Engineer: This site on a lipoprotein from Oscillatoriales is mostly strands, with charged side chains interspersed among hydrophobic ones. How does a minibinder satisfy backbone, charges and greasy patches together?

Target: MLGAAIATTLVGCNSIITERYDATATVTYTWKVEYTTTPVASKDRRIETFASNTLVNHNGEKPPGAVTGPDDRGLWWPALPPRPTVDQIEAAAEVNEKPGTPELLKDVEYQLTYQIGNRQVTKPTNYQVYREVAKAYPEGLPVKFTLGAGDLSVDRAEAQ

Starting binder: MRFSDDEVRDIFRLFLKVRDKYALKRIIKDYYLRYGSGGGSLVFDYEEYFDQFDYKELERFLRRGDDDEAYELLRRFLQQ

Backbone model:
């Protein structure tokens, strides 16, 4: 039996309704260190990135490999990557540079993947769409997705 | 976050090629990874930072042809 995904386009704003979707939130930890040169008045700064770890959340579910979570956004995170050691930080310095304290970047990238006919489309999306899918997915509900300008993104979601 | 004036201009110019919120979010993150600072915090949450940006107001300025106001809105956000 073929899947029952049905995509429809509405006049005035482009929308689709489907039961075949996958909302992802890709979370990444990255260590970075700012290096500044002397004299400070020049304000020359350089950034080095070090270890990072990434985990993909799907549809509100706890992914394999989750170490912490869920956080206040309902997201699960991998282990922290190793913090750069003083030896690593000093080795990456260029002449006359002074390192700052390592800073941990937390980043989230949201995407929605859905089927139209026999092809699969992936577009950037947002937290609100991810949350709507997280609520709809366990019940198998169809979701109406409203596309952004130029059909480049998915801006809204509404469980049907 | 404290981008230089040149970095702000670069971000704005790159954004104008696409005029898409998600492209802007990616461009700013890429510049943050190369040039930016989280303001001395041990942890910087980029999603929380970008959510504070009034993108709808940016769009309104651009629709009216108020490019200088659009630039200033972005500059204030990037240099806060």
């Amino acid at each position: 039996m073929l899947g029952a995904a049905i995509a429809t386009t509405l006049v005035g704003c482009n929308s689709i309704i489907t039961e075949r979707y996958d909302a992802t939130a890709t979370v990444t930890y990255t260590w970075k260190v700012e290096y500044t040169t002397t004299p400070v008045a020049s304000k020359d700064r350089r950034i080095e990135t070090f270890a990072s770890n990434t985990l993909v959340n799907h549809n509100g579910e706890k992914p394999p490999g989750a170490v912490t979570g869920p956080d206040d956004r309902g997201l699960w995170w991998p282990a922290l990557p190793p913090r750069p050691t003083v030896d690593q930080i000093e080795a990456a310095a260029e002449v006359n540079e002074k390192p700052g304290t390592p800073e941990l970047l937390k980043d989230v990238e949201y995407q929605l993947t859905y089927q139209i006919g026999n092809r699969q489309v992936t577009k950037p999306t947002n937290y609100q769409v991810y949350r709507e899918v997280a609520k709809a997915y366990p019940e198998g509900l169809p979701v109406k997705f409203t596309l952004g300008a130029g059909d480049l993104s998915v801006d809204r979601a509404e469980a049907q | 976050m404290r981008f230089s004036d040149d970095e702000v201009r670069d971000i704005f110019r790159l954004f104008l090629k696409v005029r898409d919120k998600y492209a802007l979010k990616r461009i700013i993150k890429d510049y943050y990874l190369r040039y930016g600072s989280g303001g001395g915090s041990l942890v910087f949450d980029y999603e929380e930072y970008f959510d504070q940006f009034d993108y709808k107001e940016l769009e309104r300025f651009l629709r009216r042809g108020d490019d200088d106001e659009a630039y200033e809105l972005l500059r204030r956000f990037l240099q806060q």

Analyst: The starting design pairs its backbone with the target's L104 and K106 and lays a helix alongside. All structures and outcomes here are model predictions, untested by experiment.

Engineer: I'll name replacements by binder position and their contacts by target position. What about Y46R? Y46 makes a backbone hydrogen bond with K106.

Analyst: The predicted effect is strongly negative, with no reliable placement of the binder. Arginine may be unwelcome near the target's positive R73 and K106.

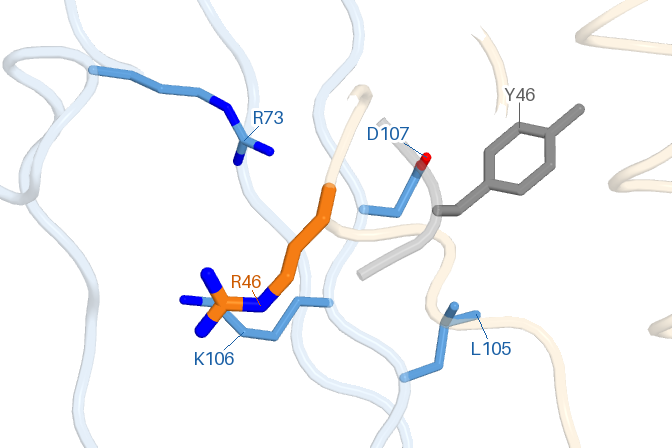
Y46R, overlaid on the earlier pose near R73 and K106, with the old side chain gray, the new one orange and target residues blue. Each close-up shows one of several predicted models, with close polar atoms joined by dashes; a bond that most other predictions lack is treated as absent in the text.

Engineer: And D10E/Y46F/E47D? D10 has no lasting contact, Y46 pairs with K106, and E47 rests against R73 and V108.

Analyst: The modelled interface is essentially unchanged in quality, so we keep the starting design. F46 retains the backbone bond, while D47 forms a salt bridge with R73 and still meets V108. These conservative changes seem tolerated together.

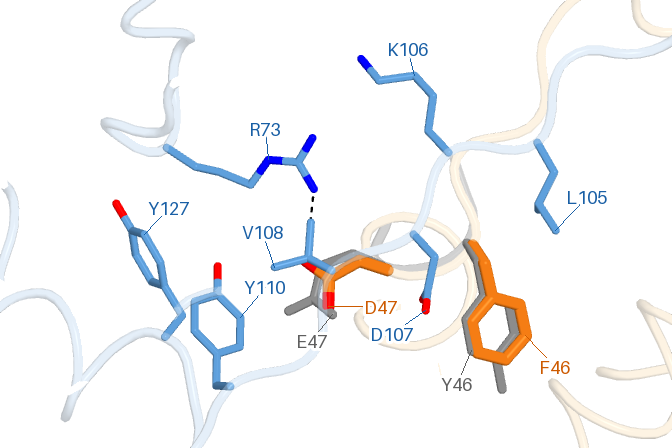
E47D and Y46F, with target R73, K106 and V108.

Engineer: What about Y22F/V43D/E59K? Y22 lies against P124, T125 and S153 and hydrogen-bonds to N126 and D155. V43 touches K106, and E59 has no steady partner.

Analyst: This is predicted to destabilize the complex severely, leaving its arrangement uncertain. Losing the tyrosine hydroxyl or putting a charge in the pairing strand could each be responsible.

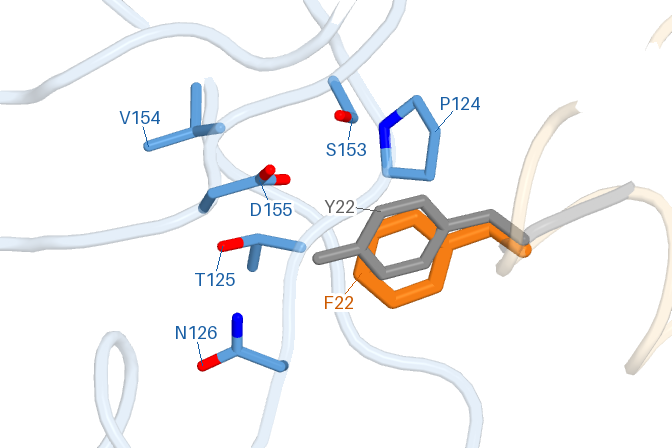
Y22F, overlaid on the earlier pose near target P124, N126 and D155.

Engineer: Take R26N/F44M/D45S. R26 and D45 form salt bridges with E109 and R73. F44 contacts E103 and pairs with the backbone of L104 and K106.

Analyst: The modelled interface deteriorates sharply, and no dependable pose emerges. The charge pairs and the aromatic ring go together, so their costs can't be separated.

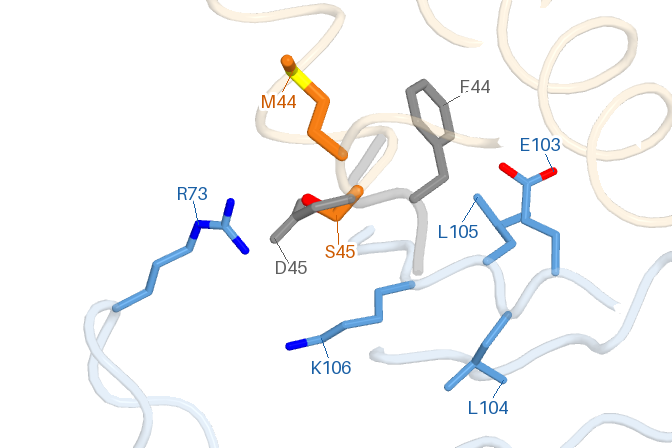
F44M and D45S, overlaid on the earlier pose near target R73, E103 and K106.

Engineer: How about V43L/F44M/D45E, at the strand residues meeting K106, E103, L104 and R73?

Analyst: The predicted effect is heavily negative, again without a trustworthy pose. Hydrophobicity and charge are preserved, which suggests that side-chain shape matters along this strand.

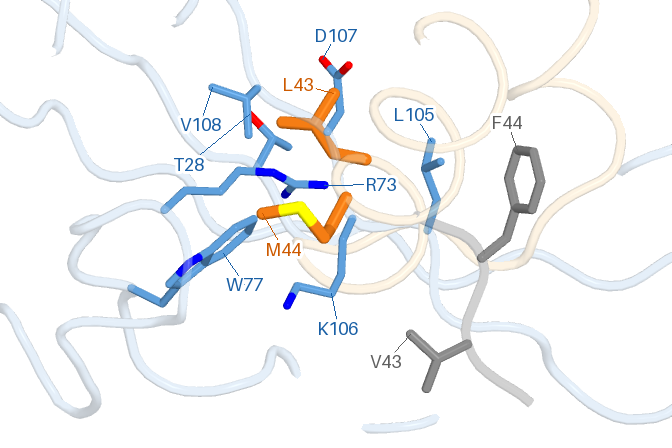
F44M and V43L, overlaid on the earlier pose near target L105 and K106.

Engineer: And D10E/D20N/E47D? D10 lacks a steady contact, D20 grazes L152 and S153, and E47 touches R73 and V108.

Analyst: The modelled interface improves, making this the best design so far. The shorter D47 hydrogen-bonds to the V108 backbone, Y46 gains contact with D107, and N20 only brushes L152. The new bond may help, but D10E/E47D brought no gain alongside Y46F, so E47D can't take sole credit.

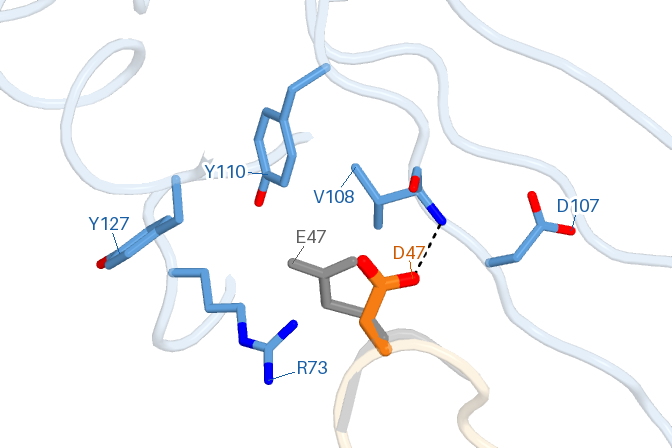
E47D, with target R73, D107 and V108.

Engineer: On that background, what does G38S do? This loop glycine only skims E103.

Analyst: It is predicted to stabilize the complex, and we carry it forward. S38 hydrogen-bonds to E103 through both backbone and side chain. A small hydroxyl donor plausibly suits that carboxylate.

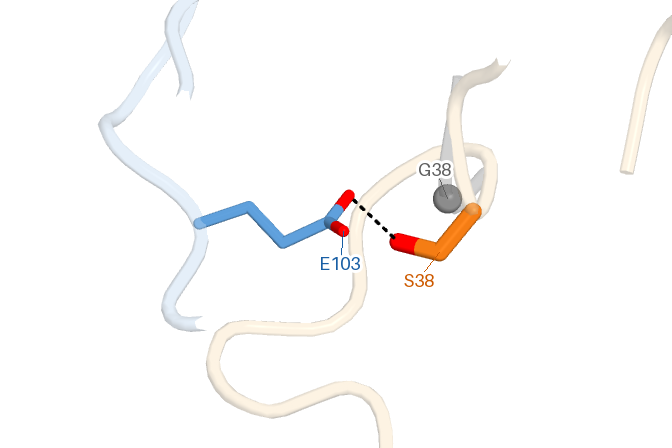
G38S, with target E103.

Engineer: What about Y22H? The tyrosine touches P124, T125, S153 and D155, with hydrogen bonds to N126 and D155.

Analyst: The predicted effect is negative. H22 keeps only the P124 and T125 contacts, and S38 loses its backbone bond to E103. Histidine is probably too short to reach tyrosine's polar partners.

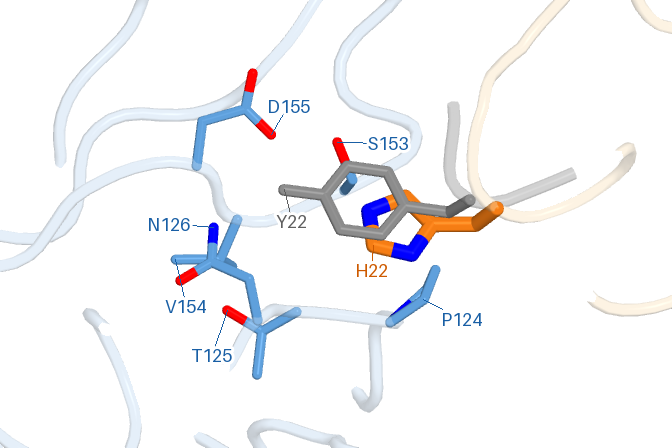
Y22H, with target P124, T125, N126 and D155.

Engineer: Consider Y32I/S37Y/V43W. Y32 lies against K32, E103 and L105, bonding to K32 through its backbone and also to E103. S37 hydrogen-bonds to E34, and V43 touches K106.

Analyst: The modelled interface deteriorates badly, and the binder's position becomes uncertain. Removing one ring and adding bulky ones at small positions may spoil the fit.

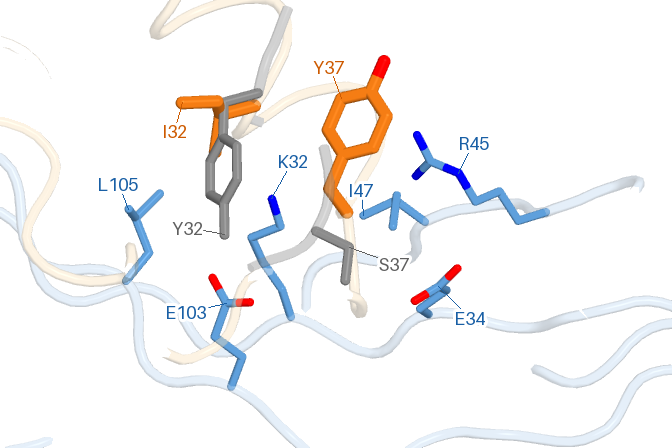
Y32I and S37Y, overlaid on the earlier pose near target K32, E34 and E103.

Engineer: And R2D/Y32W/Y35T? R2 and Y35 make backbone hydrogen bonds with R45, while Y32 engages K32, E103 and L105.

Analyst: A large destabilization of the complex is predicted. W32 still touches K32 and L105 but loses the hydrogen bonds, D2 disengages, and T35 hardly reaches R45. Binder D47 gains a salt bridge with R73, but binder E48 approaches the like-charged D72. The lost hydrogen bonds are a likely cost.

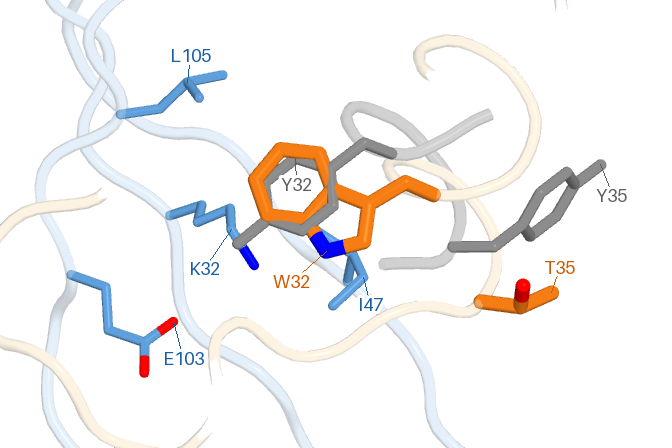
Y32W and Y35T, with target K32, E103 and L105.

Engineer: What about Y22R/S41A/L42S? Y22 bonds to N126 and D155, S41 brushes E103, and L42 pairs with the L104 backbone.

Analyst: The predicted effect is strongly negative. A41 and S42 keep their predecessors' contacts. R22 touches P124 and hydrogen-bonds to S153, but misses N126 and D155. As with histidine, losing those bonds probably contributes, though the other replacements may too.

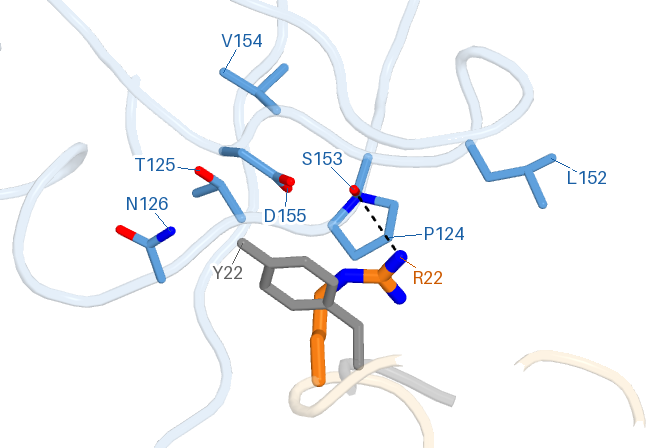
Y22R, with target P124, N126, S153 and D155.

Engineer: How does F3L/L42G/K56E fare? F3 grazes R45, L42 pairs with L104, and K56 has no lasting contact.

Analyst: The modelled interface improves, giving a new best design so far. G42 keeps the backbone bond, L3 still grazes R45, and E56 stays unengaged. Binder S41 gains T101, V43 gains L104, and L33 shifts from L105 to T49, while S38 loses its backbone bond. Glycine may let the loop settle differently, but its effect isn't isolated.

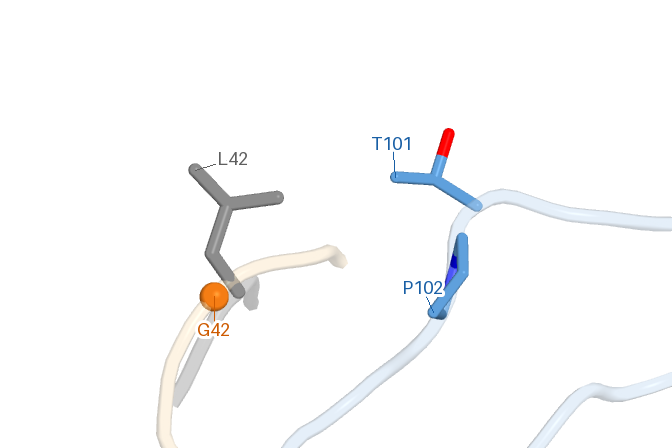
L42G, with target T101 and P102.

Engineer: From there, what about L33N/Y35K/V43M? L33 contacts T49, Y35's backbone bonds to R45, and V43 meets L104 and K106.

Analyst: These are predicted to destabilize the complex greatly, with no credible pose. Asparagine removes a hydrophobic contact, lysine adds positive charge near R45, and methionine lacks valine's strand-favoring branching. Any could matter.

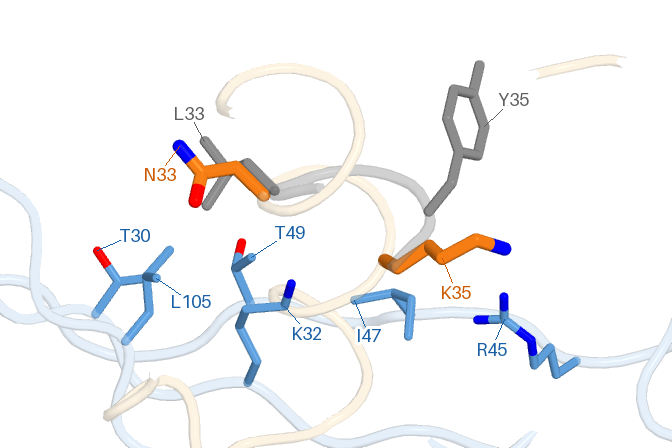
L33N and Y35K, overlaid on the earlier pose near target R45, T49 and L105.

Engineer: And N20H/Y46F/E69R? N20 skims L152, Y46 pairs with K106 and touches D107, and E69 has no steady partner.

Analyst: The modelled interface deteriorates. H20 leans on L152, but F46 loses D107 and binder Y22 loses D155. Since an earlier design tolerated Y46F, the disturbance around Y22 may matter more.

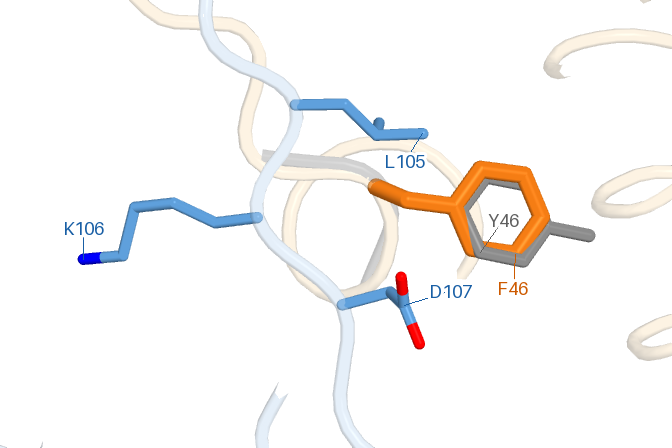
Y46F, with target L105, K106 and D107.

Engineer: What about Y22L/V43K/F44A? Y22 spans the P124 and D155 patch, V43 meets L104 and K106, and F44 touches E103 and L105 while pairing with the target strand.

Analyst: The predicted effect is severely negative, and the docking is unresolved. Stripping both aromatic rings while placing lysine near K106 probably weakens several contacts at once.

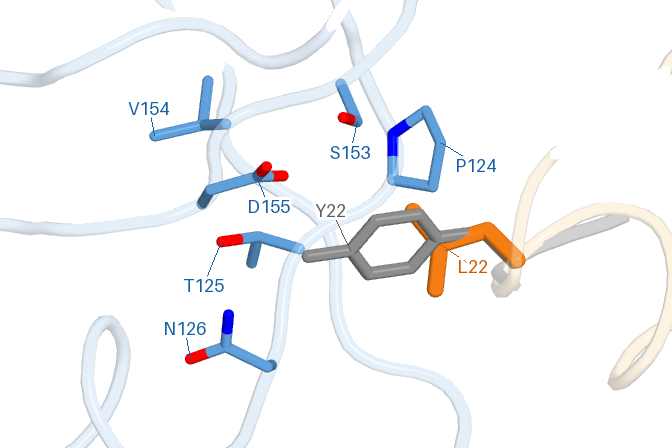
Y22L, overlaid on the earlier pose near target P124, N126 and D155.

Engineer: And F44Y alone? The phenylalanine sits against E103 and L105, its backbone paired with L104 and K106.

Analyst: The modelled interface deteriorates sharply. Y44 keeps the pairing and L105 but loses E103. Although D47 gains a salt bridge with R73, binder Y32 loses its bond to E103, S37 its bond to E34, and L33 its contact with T49. The site seems to have no room for the hydroxyl.

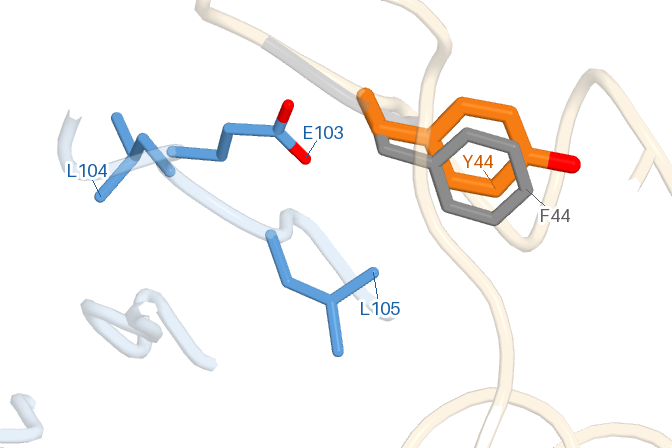
F44Y, with target E103, L104 and L105.

Engineer: Which design is best overall?

Analyst: The one carrying F3L/D10E/D20N/G38S/L42G/E47D/K56E. Its interface is confidently modelled, and it is predicted to be far better than the start.

Final binder: MRLSDDEVREIFRLFLKVRNKYALKRIIKDYYLRYGSSGGSGVFDYDEYFDQFDYEELERFLRRGDDDEAYELLRRFLQQ

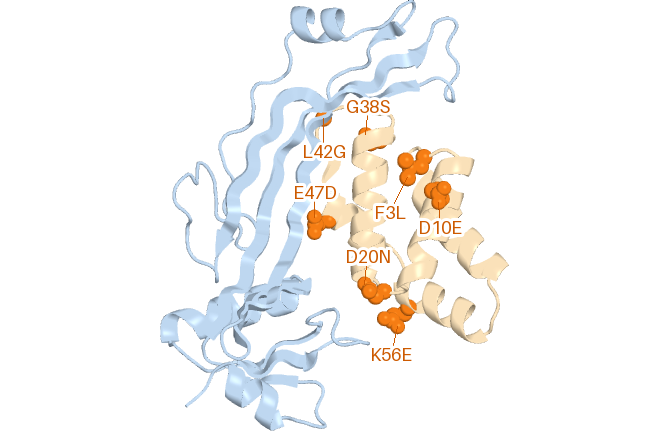
The final complex, with the target pale blue, the binder pale orange and the changed side chains as orange spheres.

Engineer: What does this target want from a binder?

Analyst: The predictions favor backbone pairing from binder positions 42, 44 and 46 to the target's L104 and K106, with an unsubstituted phenyl ring at 44. They favor tyrosine at 22 to reach N126 and D155, a small hydroxyl at 38 for E103, and an aromatic residue over arginine at 46.

The best design also keeps binder R26, K29 and D45 opposite target E109, D107 and R73, with D47 bonding to the V108 backbone. Retaining binder Y32, L33, Y35 and V43 looks prudent, though those changed only in groups. The predictions argue against shortening the side chain at 22, adding a hydroxyl at 44, or reshaping several strand residues at once.